Recognition of an MmcQ/YjbR family protein by an antibody Fv

The target is an MmcQ/YjbR family DNA-binding protein from Myxococcota: MLAKAREVCLAQPEATEQIAWGEPTWRLGGKLFAQFDDHHHGGEHVSIWLPAPEGAQGALIDAEPEHIWRPPYVGHLGWIAVKLDTDPPWPMVEALVAQAHQLIASKQKPKRVTASRPTTRRRRS

The starting binder is an antibody Fv, with its heavy and light chains each numbered sequentially: VH: EVQLLESGGRLVQPGGSLTLSCAASGFTFSDSTMSWLRQAPGKGLEWVSGILGKFGYAYYAASVKGRFTISRDNSKNTLYLQMNSLTADDTAVYYCAKSEEGSYFSNYFEYWGQGTLVTVSS VL: DIQMTQSPSTLSASVGDRVNITCRASQSISDYLAWYQQKPGKAPKFLMYKVSNLHTGVPSRFSGSGSGTEFTLTISSLQPDDFATYYCQHYVIFFSTFGQGTKVEIK

Predicted starting complex, target first:
């Protein structure tokens, strides 16, 4: 579980690993986009904690209630926990990690958010 | 030009099965999130299923989970919907749709096919 | 489950009228909302995403506003081509939910 979670997180552009609170964390520019939790905070599951877009936490939990739940400490910020010991679809885990990474990346360059608009959404050739 | 063309809609009996196809062109199919949506006669739009391009993860509305299977063949630029255990509630026009490329946080449908009619009649 | 509720269900209007269509989410969806137009017998046509970003070729008389739980589609001066049914949609990576639709018809 940890080895695969590490592989998925470190595959993200410019991702680094730092141990914090006794567990691996994965960061972009020093900011946390994923945190491993192996029963450390009183949980009954091995999980990875990920930030999620505003409004997404409830929908993601409702969609995958066997695998996704609200983590302690950061759950009030809209984060999700993906239970890794429940045999989740790993393509789902990979997609959620990639989104968490992209969410953090978008916050590090607020001036450039408007420059990322695709021209195809605004024009037809 | 983005083009989506659904096929395979027909009359089926309750409990039956059917596979829908959607031929796609004019964009990088393998990188795009693709979806099936439906509209029962005289009713509103309902999202049915989606499949990610990059990661291939398939996901479903609760009403069809366990009965329907979305799949894609990137070598043929074709999206599929396998529908099993059909009931009258599955009677609808089924649409194939493409989400905007590169949108990891969004599942909105910029381009739609013309639709294919599935009728489930007891 | 996030539910999207549109009001009114049906709206009668004349050419030249200002039309407002409301979409309400059962919980906050931030600005992850799109609008669509559909005419009878046709596929839906994409109008805008992220509340207010118009799709290419959509006339400037269409605009969107709102955030959180309440959103509005506005047609500033209704044209004959605008008589149709309009849908709002909440979207997130694995989910998409539509409102039930608002029909705009000739008064």
């Amino acid at each position: 579980m940890l080895a695969k979670a590490r592989e998925v997180c470190l595959a993200q552009p410019e991702a680094t690993e730092q141990i914090a609170w006794g567990e691996p964390t994965w960061r972009l520019g020093g900011k946390l986009f994923a945190q491993f939790d192996d029963h450390h905070h009183g949980g009954e599951h091995v999980s990875i904690w990920l930030p999620a877009p505003e409004g997404a936490q409830g929908a993601l939990i409702d969609a995958e209630p066997e695998h996704i739940w609200r983590p302690p400490y950061v759950g009030h910020l809209g984060w999700i926990a993906v239970k890794l010991d429940t045999d989740p679809p790993w393509p789902m885990v990979e997609a959620l990690v990639a989104q968490a990474h992209q969410l953090i990346a978008s916050k590090q360059k607020p001036k450039r958010v408007t420059a990322s608009r695709p021209t195809t959404r605004r024009r037809r050739s | 030009e983005v083009q989506l063309l659904e096929s395979g809609g027909r009359l089926v009996q309750p409990g039956g099965s059917l596979t829908l196809s959607c031929a796609a062109s004019g964009f990088t199919f393998s990188d795009s999130t693709m979806s099936w949506l439906r509209q029962a006669p005289g009713k509103g739009l309902e999202w049915v299923s989606g499949i990610l391009g990059k990661f291939g993860y398939a996901y479903y509305a609760a009403s069809v989970k366990g009965r329907f299977t979305i799949s894609r063949d990137n070598s043929k630029n074709t999206l599929y919907l396998q529908m099993n255990s059909l009931t009258a509630d599955d009677t609808a026009v089924y649409y194939c749709a493409k989400s905007e490329e590169g949108s990891y946080f969004s599942n909105y449908f910029e381009y739609w096919g013309q639709g294919t009619l599935v009728t489930v009649s007891s | 489950d996030i539910q999207m509720t549109q009001s009114p269900s049906t709206l009668s209007a004349s050419v030249g009228d200002r039309v407002n269509i409301t979409c309400r989410a059962s919980q906050s969806i931030s600005d992850y909302l799109a609008w669509y137009q559909q005419k009878p017998g046709k596929a839906p046509k994409f109008l805008m995403y992220k509340v207010s970003n118009l799709h290419t070729g959509v006339p400037s008389r269409f605009s969107g506003s709102g955030s959180g739980t309440e959103f509005t589609l506005t047609i500033s001066s209704l044209q004959p081509d605008d008589f149709a049914t309009y849908y709002c949609q909440h979207y997130v990576i694995f989910f998409s939910t539509f409102g039930q639709g608002t029909k705009v018809e000739i008064k």

The site is largely helical. Target Ala56, Ala59, Leu60, Pro91, Met92, Ala95 and Leu96 offer nonpolar surface, accompanied by the acidic Glu54, Asp62, Glu64 and Glu94 and the amides Gln99 and Gln102. The light chain meets this surface mainly through CDR-L3, while CDR-H2 lies against target Pro91 and CDR-H3 against the two glutamines. Every structure described here, and every gain, loss or lack of change, is a computed estimate rather than a measurement. Each trial alters the best design so far, called the template.

The first trial is heavy Tyr57His, and versus the template this variant is predicted to be much the weaker binder. The tyrosine, in CDR-H2, hydrogen bonds to target Glu64 and rests against Pro89, Pro91 and Met92. With histidine, no reliable binding arrangement emerges. The smaller ring may be unable to span both the acid and the nonpolar patch.

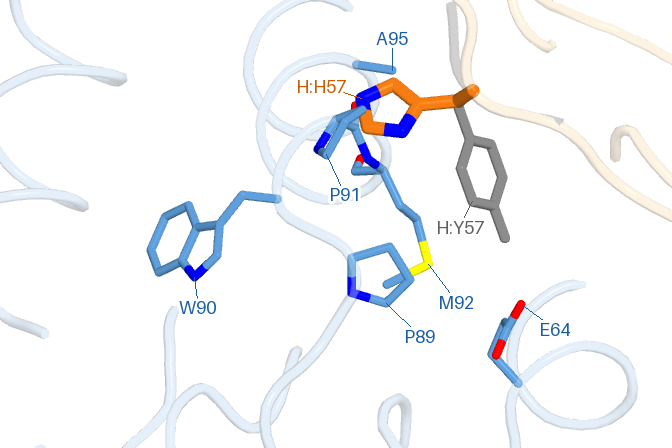
Heavy Tyr57His overlaid on the template's pose near target Glu64, Pro89, Pro91 and Met92, with the old side chain gray, the new one orange and target residues blue. The close-ups each come from a single predicted structure, whose polar contacts are dashed; some don't hold up in repeat predictions, and the text doesn't count them.

Computationally, the binder carrying heavy Tyr57Lys compares very unfavorably with the template. Lysine could in principle pair with target Glu64, yet the variant cannot be placed on the target with confidence. A flexible, charged chain is probably a poor substitute for a flat ring against prolines and methionine.

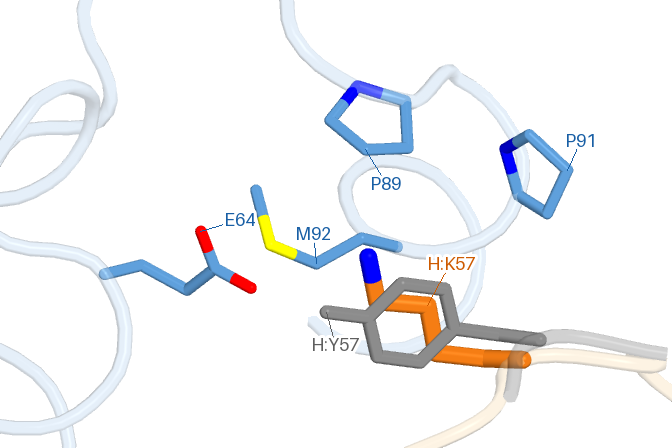
Heavy Tyr57Lys overlaid on the template's pose, with target Glu64, Pro89, Pro91 and Met92.

In this binder, heavy Glu100Leu does not appreciably alter predicted binding. The CDR-H3 glutamate only grazes target Pro118 and Thr120, and leucine finds no lasting partner. Although the binder shifts on the target, there appears to be little at this position to lose. The substitution is not kept.

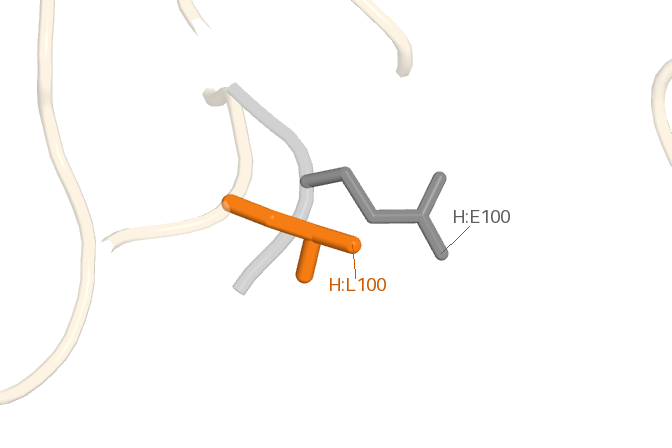
Heavy Glu100Leu, with the template overlaid on the new pose and no target residue near enough to draw.

Heavy Tyr57Pro is worth a look, because it severely impairs modelled binding. Proline has neither the hydroxyl that meets target Glu64 nor the aromatic ring, and it may also distort the CDR-H2 backbone. The complex is too uncertain to separate these effects.

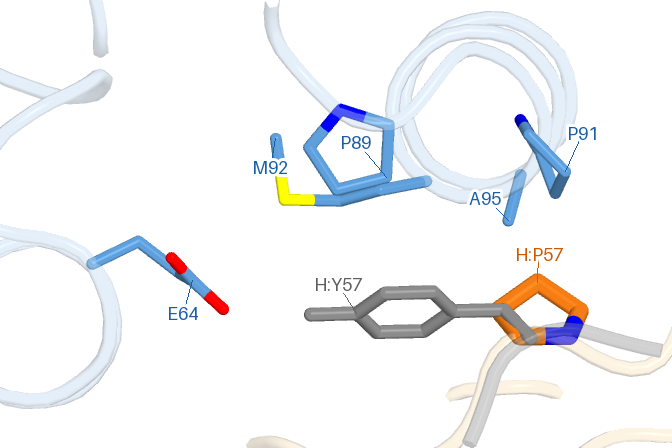
Heavy Tyr57Pro overlaid on the template's pose, with target Glu64, Pro89, Pro91, Met92 and Ala95.

In terms of predicted binding, heavy Tyr57Gln is a long step backward from the template. Again no dependable pose replaces the tyrosine's contacts. Glutamine can donate a hydrogen bond, as can histidine and lysine, so a donor alone seems insufficient without the right reach and packing surface. The starting design remains the template.

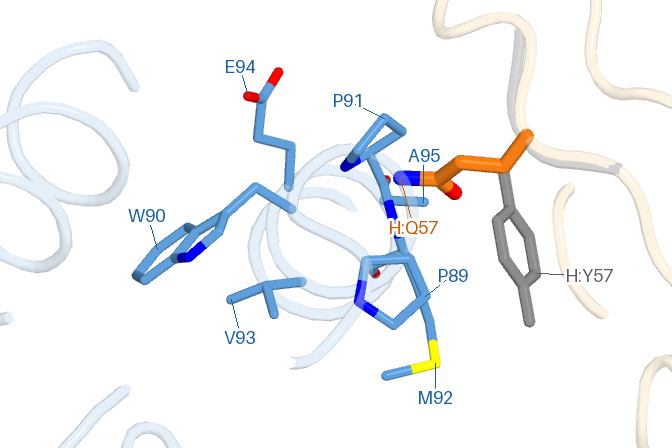
Heavy Tyr57Gln overlaid on the template's pose, beside the target stretch from Pro89 to Ala95.

Versus the template, the heavy Ser106Asp variant is expected to be the stronger binder. Neither side chain holds a steady contact from this CDR-H3 position, but the binder repositions, so that light Ile93 gains target Ala95 while heavy Tyr57 loses target Pro91. Attraction to Arg117, Arg121 and Arg122 in the target's basic tail is conceivable, though no direct contact explains the gain. The variant becomes the template.

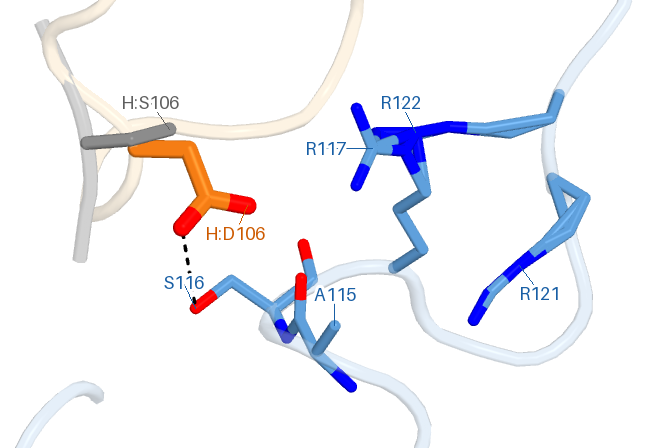
Heavy Ser106Asp, with target Ala115, Ser116, Arg117, Arg121 and Arg122.

The binder carrying light Val92Tyr is computed to bind far less favorably than the template. The CDR-L3 valine sits against target Ala56, whereas the tyrosine variant has no well-defined placement. A close approach to so small a residue probably leaves no room for a large ring, and valine stays.

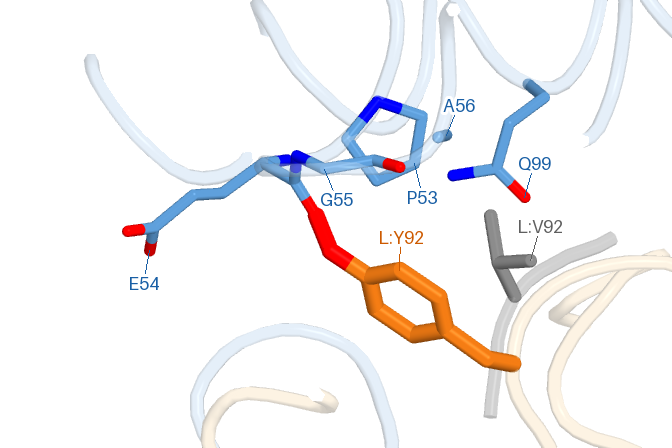
Light Val92Tyr, with target Pro53, Glu54, Gly55, Ala56 and Gln99.

In this binder, light Ser30Gly boosts predicted binding. The CDR-L1 serine lies against target Glu54, which glycine merely brushes, and elsewhere heavy Tyr57 recovers its contact with target Pro91. Removing the side chain may ease crowding or let the loop settle differently. Glycine joins heavy Asp106 in the template.

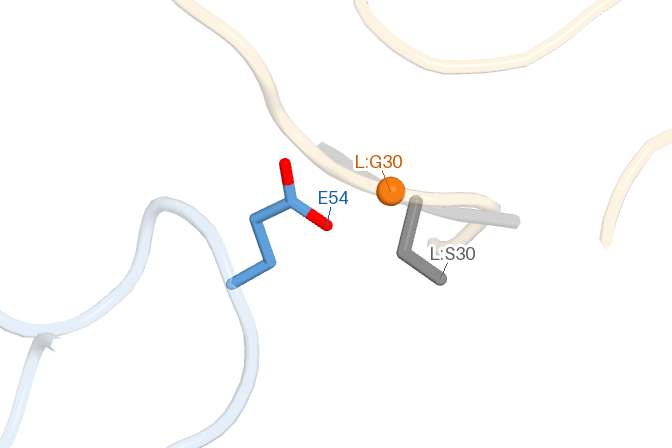
Light Ser30Gly beside target Glu54.

Light Gly30Trp merits attention because it sharply weakens modelled binding. A glancing contact with target Glu54 gives way to a complex with no trustworthy geometry. The order of glycine, then serine, then tryptophan suggests that space here is limited, and the template keeps glycine.

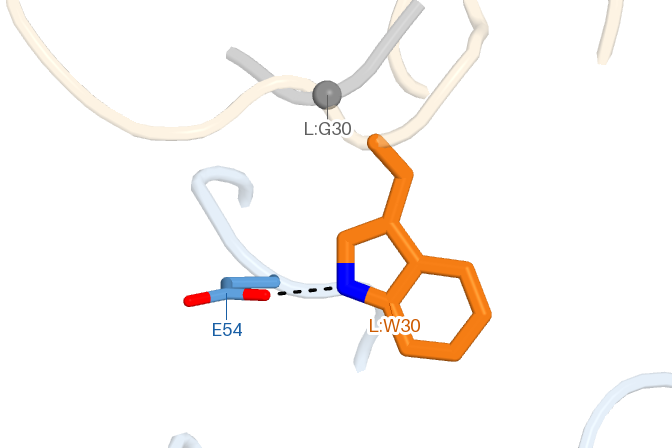
Light Gly30Trp beside target Glu54.

In terms of predicted binding, light Phe95Ile is neither a gain nor a loss. In the template, this CDR-L3 phenylalanine touches target Ala59, and isoleucine reaches both Ala59 and Leu60. Light Asp1 also gains a backbone hydrogen bond to target Asp62, and light Val92 meets target Pro53. The added contacts bring no net benefit, and either hydrophobic side chain appears adequate. Phenylalanine is retained.

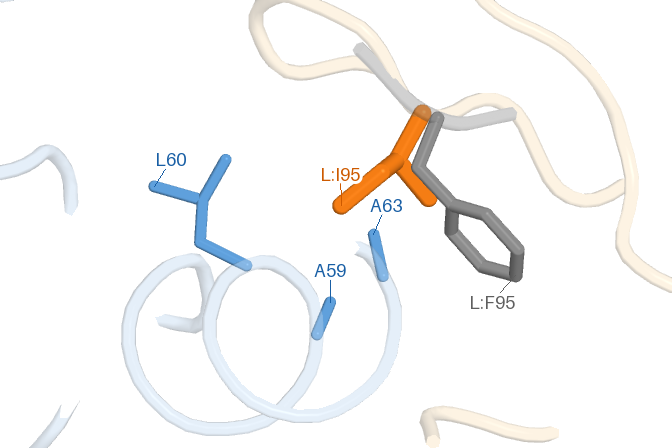
Light Phe95Ile, with target Ala59, Leu60 and Ala63.

Versus the template, the light His90Lys variant is predicted to be the weaker binder. The histidine skims target Glu54 and Gly55, while lysine makes no lasting contact despite the nearby acid. Its CDR-L3 neighbors change partners: light Val92 gains target Gly55, light Ile93 trades target Ala95 for Ala56 and Leu60, and light Phe94 loses target Met92. Histidine may therefore help to shape the loop, and it stays.

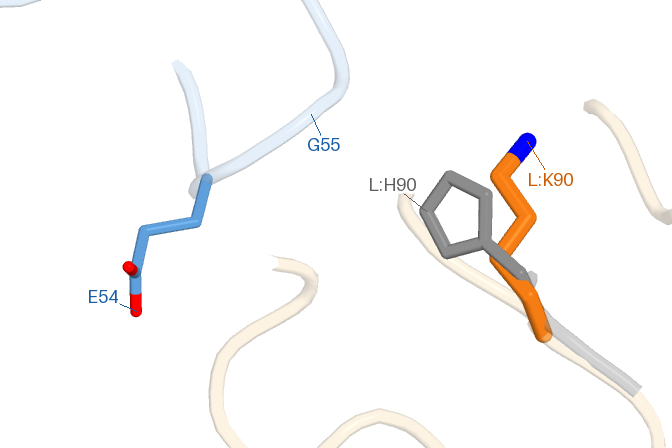
Light His90Lys, with target Glu54 and Gly55.

Computationally, the binder carrying heavy Ser103Arg binds comparably to the template. The CDR-H3 serine is only marginally in touch with target Gln102, and arginine engages nothing consistently. Heavy Tyr57 loses target Pro91 without evident cost. The side chain at heavy position 103 seems peripheral, and the template is unchanged.

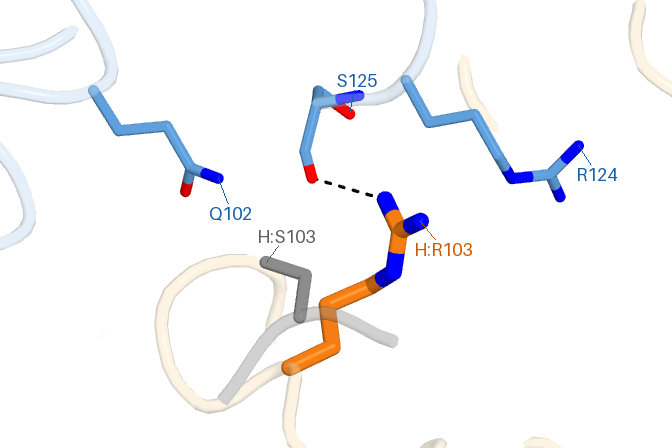
Heavy Ser103Arg, with target Gln102, Arg124 and Ser125.

In this binder, heavy Tyr57Trp greatly reduces predicted binding. Tryptophan still covers target Pro91 and Met92, but gives up Pro89 and the hydrogen bond to Glu64. Light chain contacts also rearrange: among other changes, light Ile2 leaves target Gly55 and light Ile93 moves from target Ala95 to Leu60. An aromatic ring alone thus seems insufficient. Tyrosine is kept, and its advantage plausibly lies in holding a hydroxyl at the far end of a ring of suitable size.

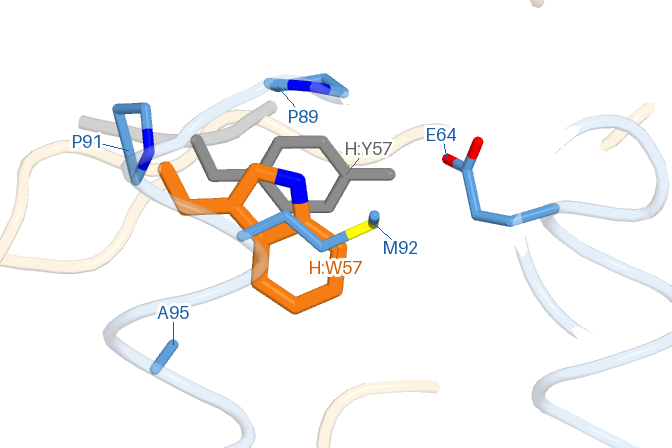
Heavy Tyr57Trp, with target Glu64, Pro89, Pro91, Met92 and Ala95.

Heavy Phe105Leu is worth a look, because it improves modelled binding. In the template, the CDR-H3 phenylalanine lies against target Gln99 and Gln102. Leucine keeps both and adds target Leu103, while light Ile93 gains target Leu60. A hydrogen bond from heavy Lys65 to the backbone of target Ala63 is lost. The smaller, branched side chain may fit this helical face more closely, and it is carried forward.

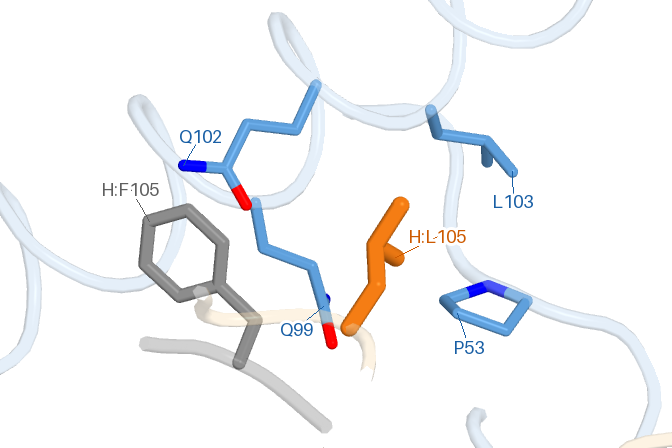
Heavy Phe105Leu, with the template overlaid on the new pose near target Pro53, Gln99, Gln102 and Leu103.

The best design overall is heavy Phe105Leu + heavy Ser106Asp + light Ser30Gly. It is predicted to bind far better than the starting Fv, through an interface modelled with confidence. Its sequence is: VH: EVQLLESGGRLVQPGGSLTLSCAASGFTFSDSTMSWLRQAPGKGLEWVSGILGKFGYAYYAASVKGRFTISRDNSKNTLYLQMNSLTADDTAVYYCAKSEEGSYLDNYFEYWGQGTLVTVSS VL: DIQMTQSPSTLSASVGDRVNITCRASQSIGDYLAWYQQKPGKAPKFLMYKVSNLHTGVPSRFSGSGSGTEFTLTISSLQPDDFATYYCQHYVIFFSTFGQGTKVEIK

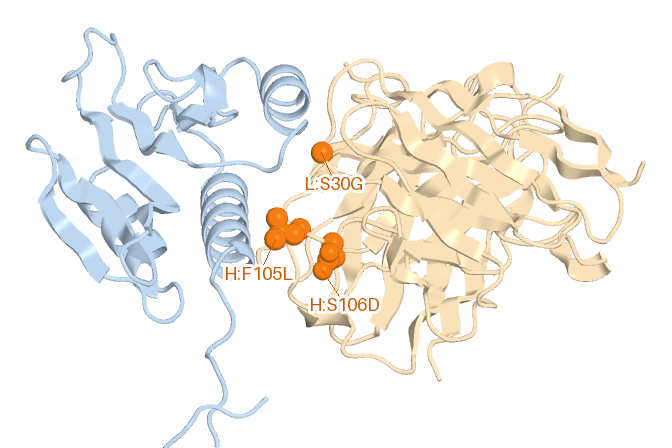
The whole final complex, with the target pale blue, the binder pale orange and the side chains that differ from the start as orange spheres.

The predictions favor a binder that covers this target's nonpolar surface with closely fitting side chains and offers hydrogen bonds to the polar residues around it. The clearest preference is for tyrosine at heavy position 57, linking target Glu64 with Pro89, Pro91 and Met92. In CDR-L3, compact light Val92 meets target Ala56, while light Ile93 and Phe94 together cover target Leu60, Met92, Ala95 and Leu96. In CDR-H3, leucine is favored over phenylalanine at heavy position 105, next to heavy Tyr104, which lies along the target helix from Ala95 to Gln102. The roles of light Ile93, light Phe94 and heavy Tyr104 rest on contacts alone, since no trial replaces them.

At the margins, the predictions favor glycine at light position 30 and aspartate at heavy position 106, and they tolerate the substitutions tried at heavy positions 100 and 103 and light position 95. They argue against replacing heavy Tyr57, putting lysine in place of light His90, or introducing large aromatic side chains at light positions 30 and 92.